# Minibinder recognition of an ATP-binding protein

The target was an ATP-binding protein from Candidatus Competibacteraceae, possibly a single domain of it.

Target sequence: MKSKVALVKNIQRLLDAYGVVETAEAGAERMVLLHGATGTGKSTALLHLMNQTDAIYVEASPAWTLNSMYRAIVAAIGADPRGRSADLERYIVEEMGKRSRPLFVDEIDHILLPGATSTLRMLEALRSIHDKSRMPIVMVGMDRIEQKIRLREQLARRVFQWVKFTDLDRDDARTVADTLCDIPIADDWLDAVFAATKGRISYISHNIKKARSRARSNRWSEINLDAWGGNIFVVNK

Starting binder sequence: MKKLTETEKDLVEMGRDLLEHTKPIKSKEKKNRVFKVIYPIFARRFRRNGLKDEERIEELFEKLKEEFE

Co-folded model of the target and the binder:
């Protein structure tokens, strides 16, 4: 079975917020905050978008200043950081716009939760880059960050769109199973792995692939609890 | 190279799942850029599981990456 991205509700919500470039207005708001717990598929969704774009990816650092954030983005483009912050910003905007490159800022918690003055400057810088380049910026963080930002009106006004990744519901778990496995998966097995992983797509996907491999080796016509026997599910620790 | 623990085996297989996303990429240049994005995600998963030997994490990733080059 070739690797394929299951179009679960979380991914669809991100794609809607991303605003599919060709169908959105040129000035459409595509500065997005993606948040959710570990294992809810944020990494898979980012990789999906990277396969379809030439995205610039950076991981935020608690040590960032405005200048060091610009330097990190320029380095991720593959260029040598040079000059002052205004020069770096201009280069970033030009590269993003000229080559249609969105910007992904992972681990945004590091710069959105500390003191307000530095946080506001960095968020405004990211918004300025978005406005000038006309390219999406996707900021990615943990689940807790949404509530804290919403309580701070000055920061909340800077985030145009909000996307929460949640644990899968049971319908999404079936979608993942059907996408990843060509061998029929019975509801009893799927219910068990869904409960054991608490709906975390990264672990559900991993277990489905393990079950598929085992079913091929043992020539099972169906993956069910009877066939699975005493095998153990991989779960989040 | 030291034998993989059970936790390391699972993390390596989850890393393989991330690297599967690179299979449809035809451009070597784009594939290399995506490898550079996957590595921080891979390494972060190790660190969150208490596995902080950066040299070993990098070795495991490079070996796994060879399967997709």
């Amino acid at each position: 079975m070739k690797s394929k991205v299951a179009l679960v509700k979380n991914i669809q919500r991100l794609l809607d917020a991303y605003g599919v470039v060709e169908t959105a207005e040129a000035g459409a708001e595509r500065m997005v905050l993606l948040h959710g717990a570990t294992g809810t598929g944020k990494s898979t969704a980012l990789l999906h978008l990277m396969n379809q774009t030439d995205a610039i990816y950076v991981e935020a650092s608690p040590a960032w200043t405005l200048n060091s954030m610009y330097r990190a983005i320029v380095a991720a483009i593959g260029a040598d950081p040079r000059g002052r912050s205004a020069d770096l910003e201009r280069y970033i905007v030009e590269e993003m716009g000229k080559r249609s490159r969105p910007l992904f800022v992972d681990e945004i918690d590091h710069i959105l939760l500390p003191g307000a003055t530095s946080t506001l400057r960095m968020l405004e810088a990211l918004r300025s880059i978005h406005d000038k380049s006309r390219m999406p910026i996707v900021m990615v963080g943990m689940d807790r960050i949404e509530q804290k930002i919403r309580l701070r009106e000055q920061l909340a006004r800077r985030v145009f769109q909000w996307v929460k990744f949640t644990d899968l519901d049971r319908d999404d778990a079936r979608t993942v199973a059907d996408t990843l496995c060509d061998i029929p998966i019975a509801d009893d097995w799927l219910d068990a792995v869904f409960a054991a992983t608490k709906g975390r797509i990264s672990y559900i996907s991993h277990n489905i692939k393990k079950a598929r491999s085992r079913a091929r080796s043992n020539r099972w016509s169906e993956i069910n609890l009877d066939a699975w026997g005493g095998n153990i599910f991989v779960v989040n620790k | 190279m030291k034998k993989l623990t059970e936790t390391e085996k699972d993390l390596v297989e989850m890393g393989r799942d991330l690297l599967e996303h690179t299979k449809p990429i035809k451009s070597k240049e784009k594939k290399n850029r995506v490898f550079k994005v996957i590595y921080p995600i891979f390494a972060r998963r190790f660190r969150r599981n208490g596995l902080k030997d950066e040299e070993r994490i990098e070795e495991l990733f490079e070996k796994l990456k060879e399967e997709f080059e």

All structures and outcomes described here were computed, and remain plausible predictions that no experiment has checked.

## The charged rim and the binder's framework

The first variant changed the binder's E to K at position 13, D to Y at 17 and R to A at 33. E13 had rested against target H206, while D17 and R33 formed salt bridges with target K209 and D54, respectively. Introducing these substitutions brought a large decline in predicted binding relative to the template, the best design so far and at this point the starting one. No reliable pose emerged. Removing the bridges while placing a lysine near a lysine-rich patch probably spoiled the charge match, though the individual effects could not be separated.

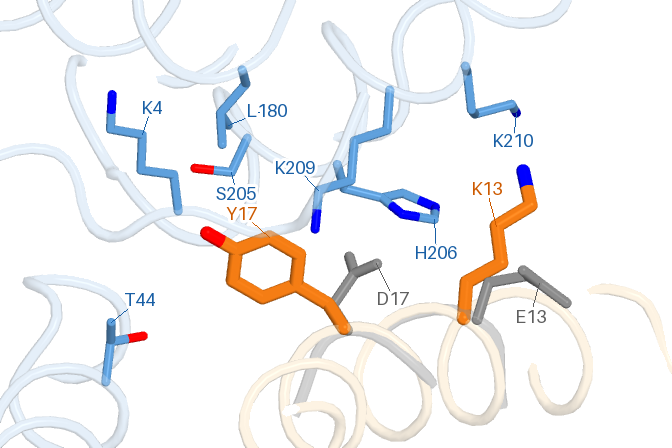
D17Y and E13K, overlaid on the template's pose near target H206, K209 and K210, with old side chains gray, new ones orange and target residues blue. Only one of the repeated predictions is pictured each time, with dashes for its possible hydrogen bonds; the text counts only contacts that most of the models share.

The next variant changed L to P at position 4, in a loop, and F to Y at 61, in helix 3. Neither original residue held a steady contact with the target. The predicted outcome for target engagement was an improvement, and both substitutions entered the template. The new residues also lacked steady contacts, so the interface offered no explanation; an effect on the binder's own fold was possible.

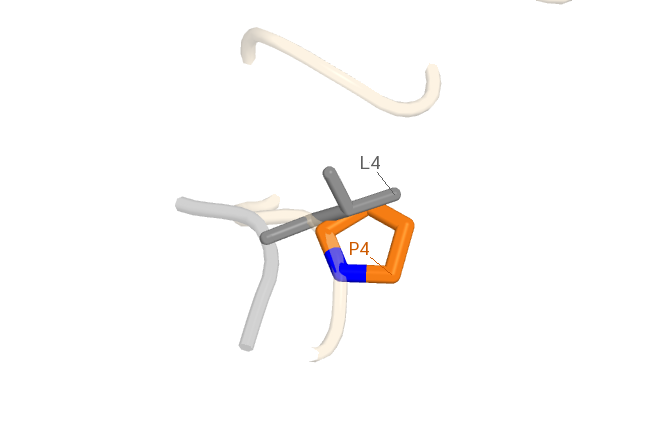
L4P, with no target residue near enough to be drawn.

## Helix 2 and its surroundings

Binder K was changed to M at position 30, I to M at 38 and R to N at 44. K30 had hydrogen-bonded to the backbone of target N51 and T53, and I38 lay against target L47. R44 formed salt bridges with an acidic cluster, target E59, D106 and E107. In short, the likely result was much worse binding. The model found no dependable placement. Methionine cannot donate lysine's hydrogen bonds, and asparagine is short and neutral, so either polar anchor could have accounted for the loss.

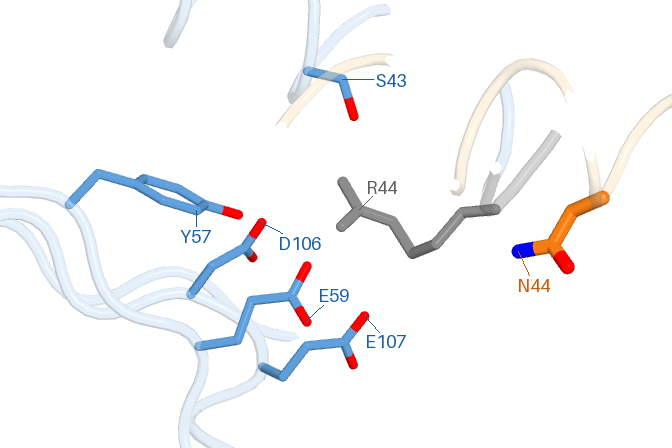
R44N beside target E59, D106 and E107.

Another variant replaced I with L at position 25 and I with S at 41. Binder I25, in a loop, had only grazed target N51, whereas I41 sat against target S43 and L47. Its computed affinity was lower than the template's. L25 still grazed N51, but S41 lost L47 and scarcely reached S43. Binder V34 and V37 gained contact with L47, while K30 lost its backbone hydrogen bonds. The small, polar serine probably filled the site poorly and let the helix shift.

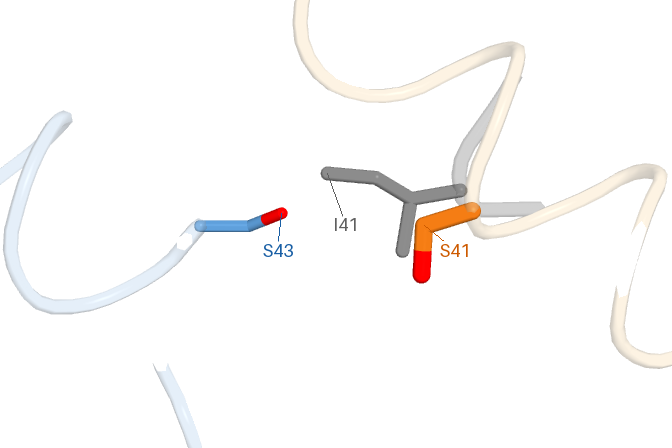
I41S near target S43, with the old binder overlaid on the new pose.

Next, binder R became Y at position 33, I became A at 38 and R became Y at 48. R33 had paired with target D54, though close to the like-charged target R101. I38 had touched target L47, and R48 had met target T38 and paired with E107. Under these substitutions, modelled affinity moved sharply downward. Y33 lay against target M50 and hydrogen-bonded to the backbone of Y57 and A76, A38 still touched L47, and Y48 kept T38. Both arginines' salt bridges were gone, however, and binder H21 left L47. The new contacts, including a bridge from binder K30 to D54, apparently could not compensate.

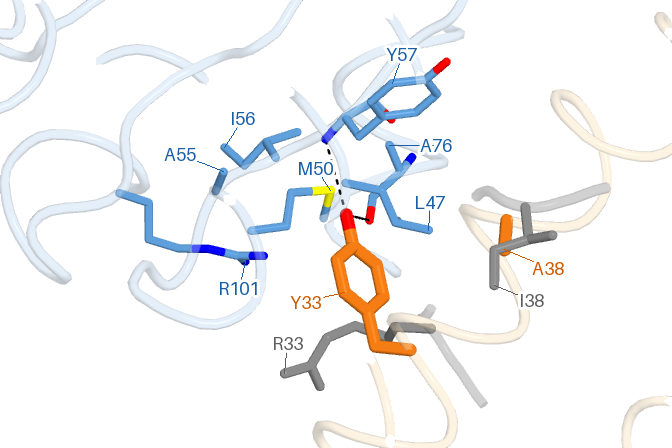
R33Y and I38A among target L47, M50, Y57, A76 and R101.

The binder's I was then changed to H at both positions 25 and 41, the former having skimmed target N51 and the latter having contacted target S43 and L47. With the histidines in place, predicted binding was far weaker than for the template. No convincing complex formed in the model. A polar ring may have suited the surface of L47 poorly, although position 25 could have contributed.

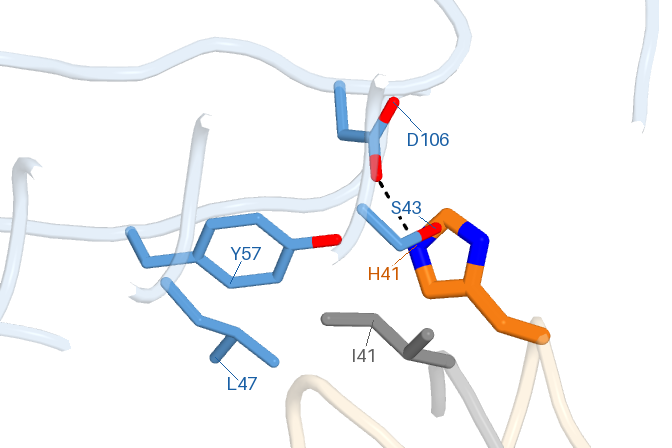
I41H beside target S43, L47, Y57 and D106.

A further variant changed K to E at position 30, V to F at 34 and R to E at 44. Binder K30 had bonded to the target backbone, V34 had brushed target L47, and R44 had engaged the acidic cluster. Introducing them gave a steep decline in expected binding. The pose became uncertain. Glutamate at 44 would face three carboxylates, and at 30 it could not donate to backbone carbonyls, so the charge reversals were the likeliest causes.

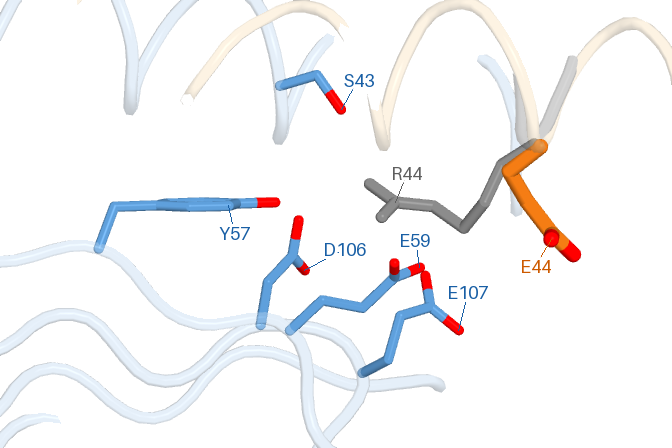
R44E, overlaid on the template's pose, near target E59, D106 and E107.

## The hydrophobic centre and its flanks

Binder L was replaced by N at position 18, I by F at 38 and N by R at 49. L18 and I38 had both leaned on target L47, while N49 lay at the edge of target Y203. The computed outcome for target engagement was a large loss. No trustworthy pose remained to inspect. Asparagine would have made the hydrophobic patch more polar, and phenylalanine might have crowded it, but neither was tested alone.

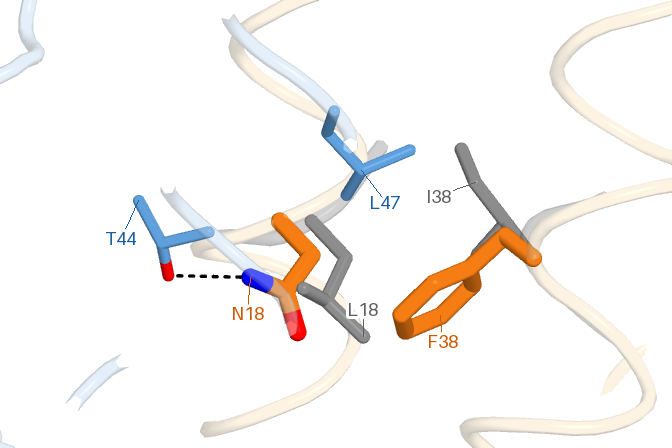
L18N and I38F beside target T44 and L47.

The following variant changed D to H at position 10 and I to E at 41. Binder D10 had paired with target K210 and touched V234; I41 had covered target S43 and L47. Put briefly, binding was likely worse. H10 kept V234 but lost the salt bridge. E41 retained S43 and hydrogen-bonded to target T38 and the G39 backbone, but left L47. Binder L18 also lost L47, although V34 and V37 gained it. The added hydrogen bonds seemingly did not repay the lost ion pair and rearranged packing.

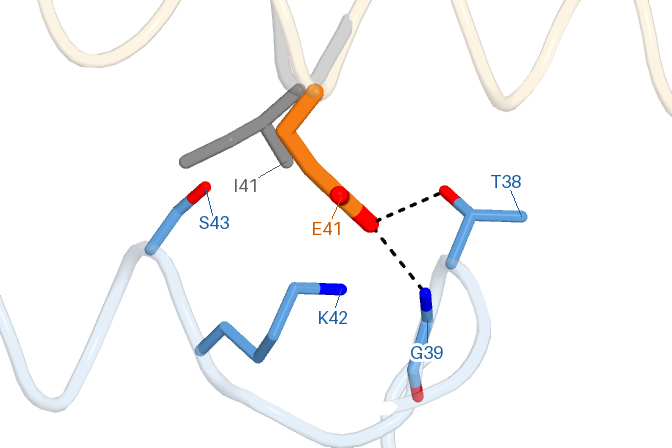
I41E near target T38, G39, K42 and S43, with the old binder overlaid on the new pose.

## The polar contacts of helix 2 and changes in helix 1

Binder V became L at position 12, which had no steady target contact, and K became Q at 30, which had bonded to the backbone of target N51 and T53. This variant's predicted affinity was much lower than the template's. Its placement was unresolved. Glutamine can donate hydrogen bonds but lacks lysine's reach and charge, which may matter at the end of a target helix, where carbonyls are exposed. An effect of L12 on the fold could not be excluded.

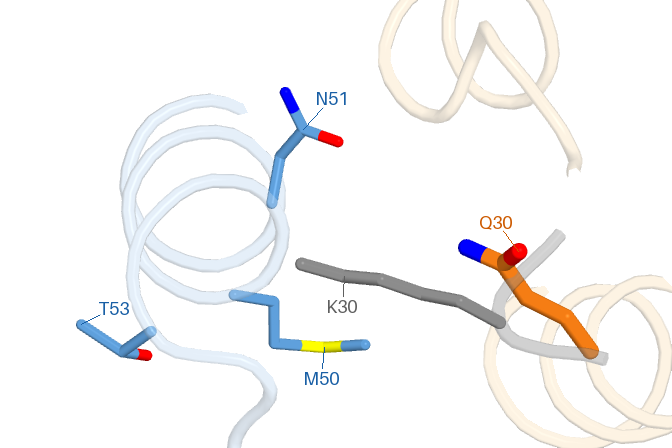
K30Q beside target M50, N51 and T53.

A single substitution, R to T at position 44, altered the binder residue that bridged to target E59, D106 and E107. Under this change, computed affinity fell steeply. The model could no longer place the binder reliably. Because nothing else differed, this variant showed directly how much the prediction depended on R44. Threonine presumably had neither the length to reach the cluster nor the charge to complement it.

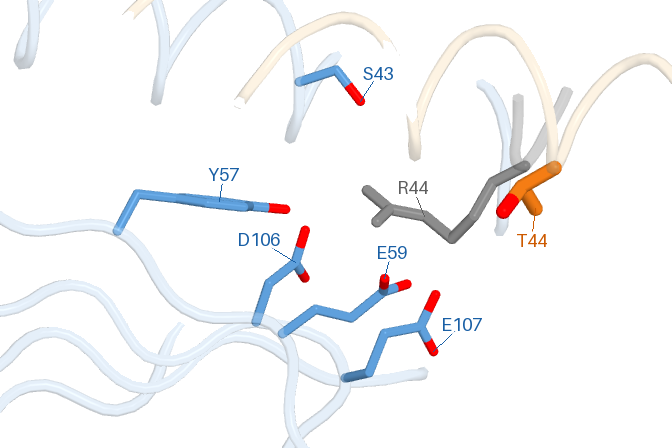
R44T facing target E59, D106 and E107.

Next came D to E at position 10 and R to A at 44. Binder D10 had contacted target K210 and V234, and R44 the acidic cluster. With these in place, modelled binding was much weaker than for the template. Again there was no credible pose. Given the threonine result, losing the arginine was probably sufficient, so little could be learned about the conservative substitution at 10.

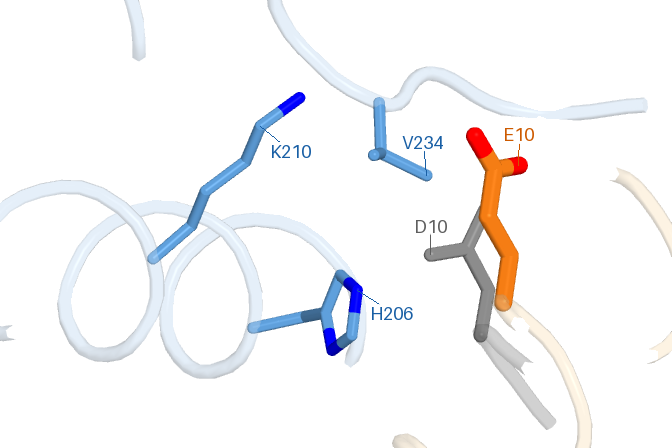
D10E near target H206, K210 and V234.

## Around the acidic cluster and the interface margins

Binder P was changed to K at position 40, in helix 2, where it had only lightly touched target Y57 and E59. Introducing the lysine improved predicted binding, and it was carried into the template. K40 touched the same residues just as lightly. Elsewhere, binder H21 gained target H48, while D10 lost target V234 and M14 lost target S202 and Y203. These contacts did not clearly explain the gain. Removing a proline may have steadied the helix, or positive charge near E59 may have helped without a salt bridge.

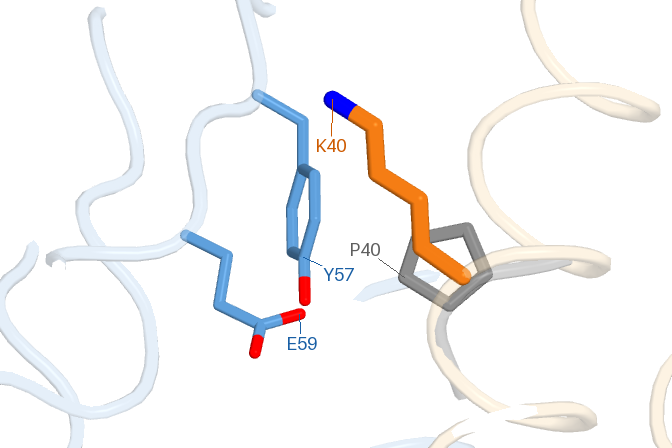
P40K beside target Y57 and E59.

Another variant replaced P with K at position 24 and R with Y at 44. Binder P24, in a loop, had skirted target N51, while R44 still held the acidic cluster. The expected outcome for target engagement was a heavy loss. No well-defined pose was obtained. Tyrosine offers size and a hydroxyl but no positive charge, so the result agreed with the other replacements of R44 and left the effect of K24 unknown.

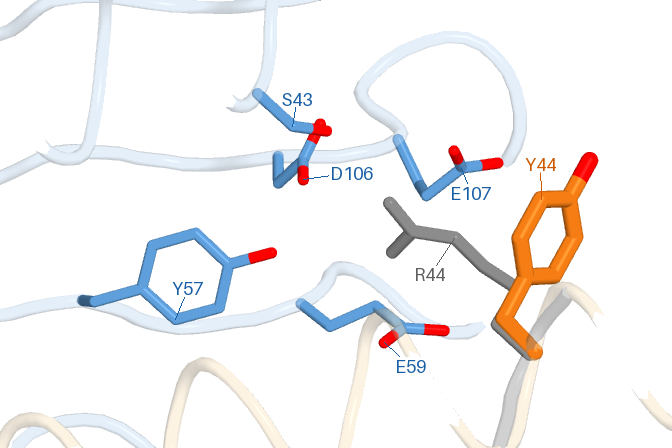
R44Y, overlaid on the template's pose, near target E59, D106 and E107.

Binder T was changed to E at position 7, T to V at 22 and R to F at 45. Neither threonine had a steady target contact, and R45 just reached target S43. In short, the likely result was better binding, and all three substitutions were retained. E7 and V22 made no steady contacts, F45 brushed target V235, and binder M14 gained contact with target Y203 and H206. Better seating of helix 1 may have contributed, but no substitution could be credited individually.

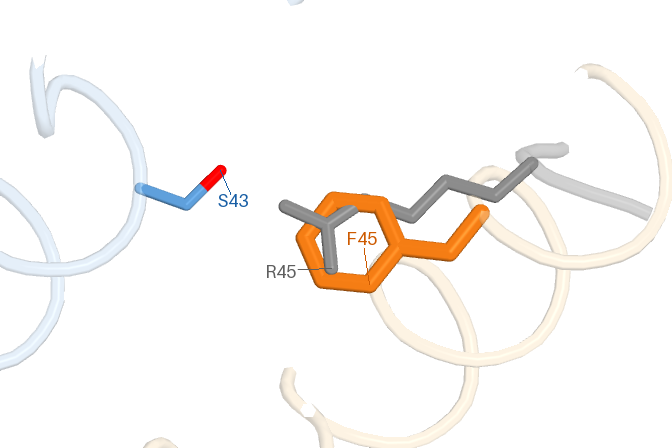
R45F near target S43.

## What the predictions favor

That variant was the best overall, with much better predicted binding than the start and a confidently modelled interface. It carried P4, E7, V22, K40, F45 and Y61.

Final binder sequence: MKKPTEEEKDLVEMGRDLLEHVKPIKSKEKKNRVFKVIYKIFARFFRRNGLKDEERIEELYEKLKEEFE

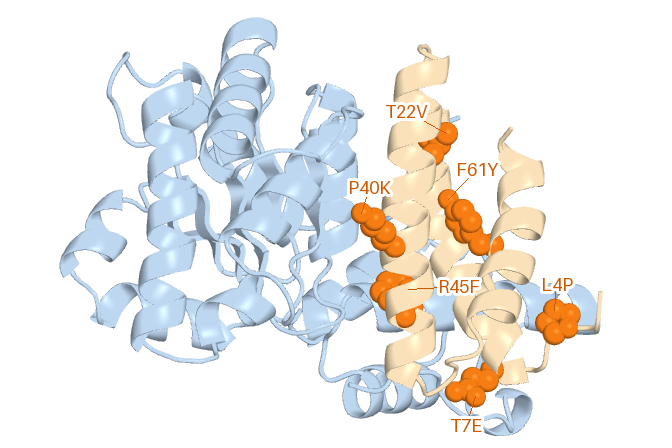
The final complex, with the target pale blue, the binder pale orange and side chains that differ from the start shown as orange spheres.

The predictions most clearly favor arginine at binder position 44, facing target E59, D106 and E107. Every variant that replaced it fared far worse, as did every variant replacing binder K30, although K30 was never changed alone. The best design also kept binder R33 and R48 against target D54 and E107, and the acidic D10 and D17 against target K210 and K209.

Between these charges, the model favors aliphatic side chains: binder L18, I38 and I41 on target L47, and V37 on target M50 and Y57. Binder H21 added contacts with target L47, H48 and N51, and M14 with target S202, Y203 and H206.

The predictions argue against neutralizing or reversing the charged anchors and, with less certainty because those substitutions came in groups, against polar residues at binder positions 18 and 41. They favor preserving this core and varying its margins, since all the retained substitutions lay at positions with little or no target contact.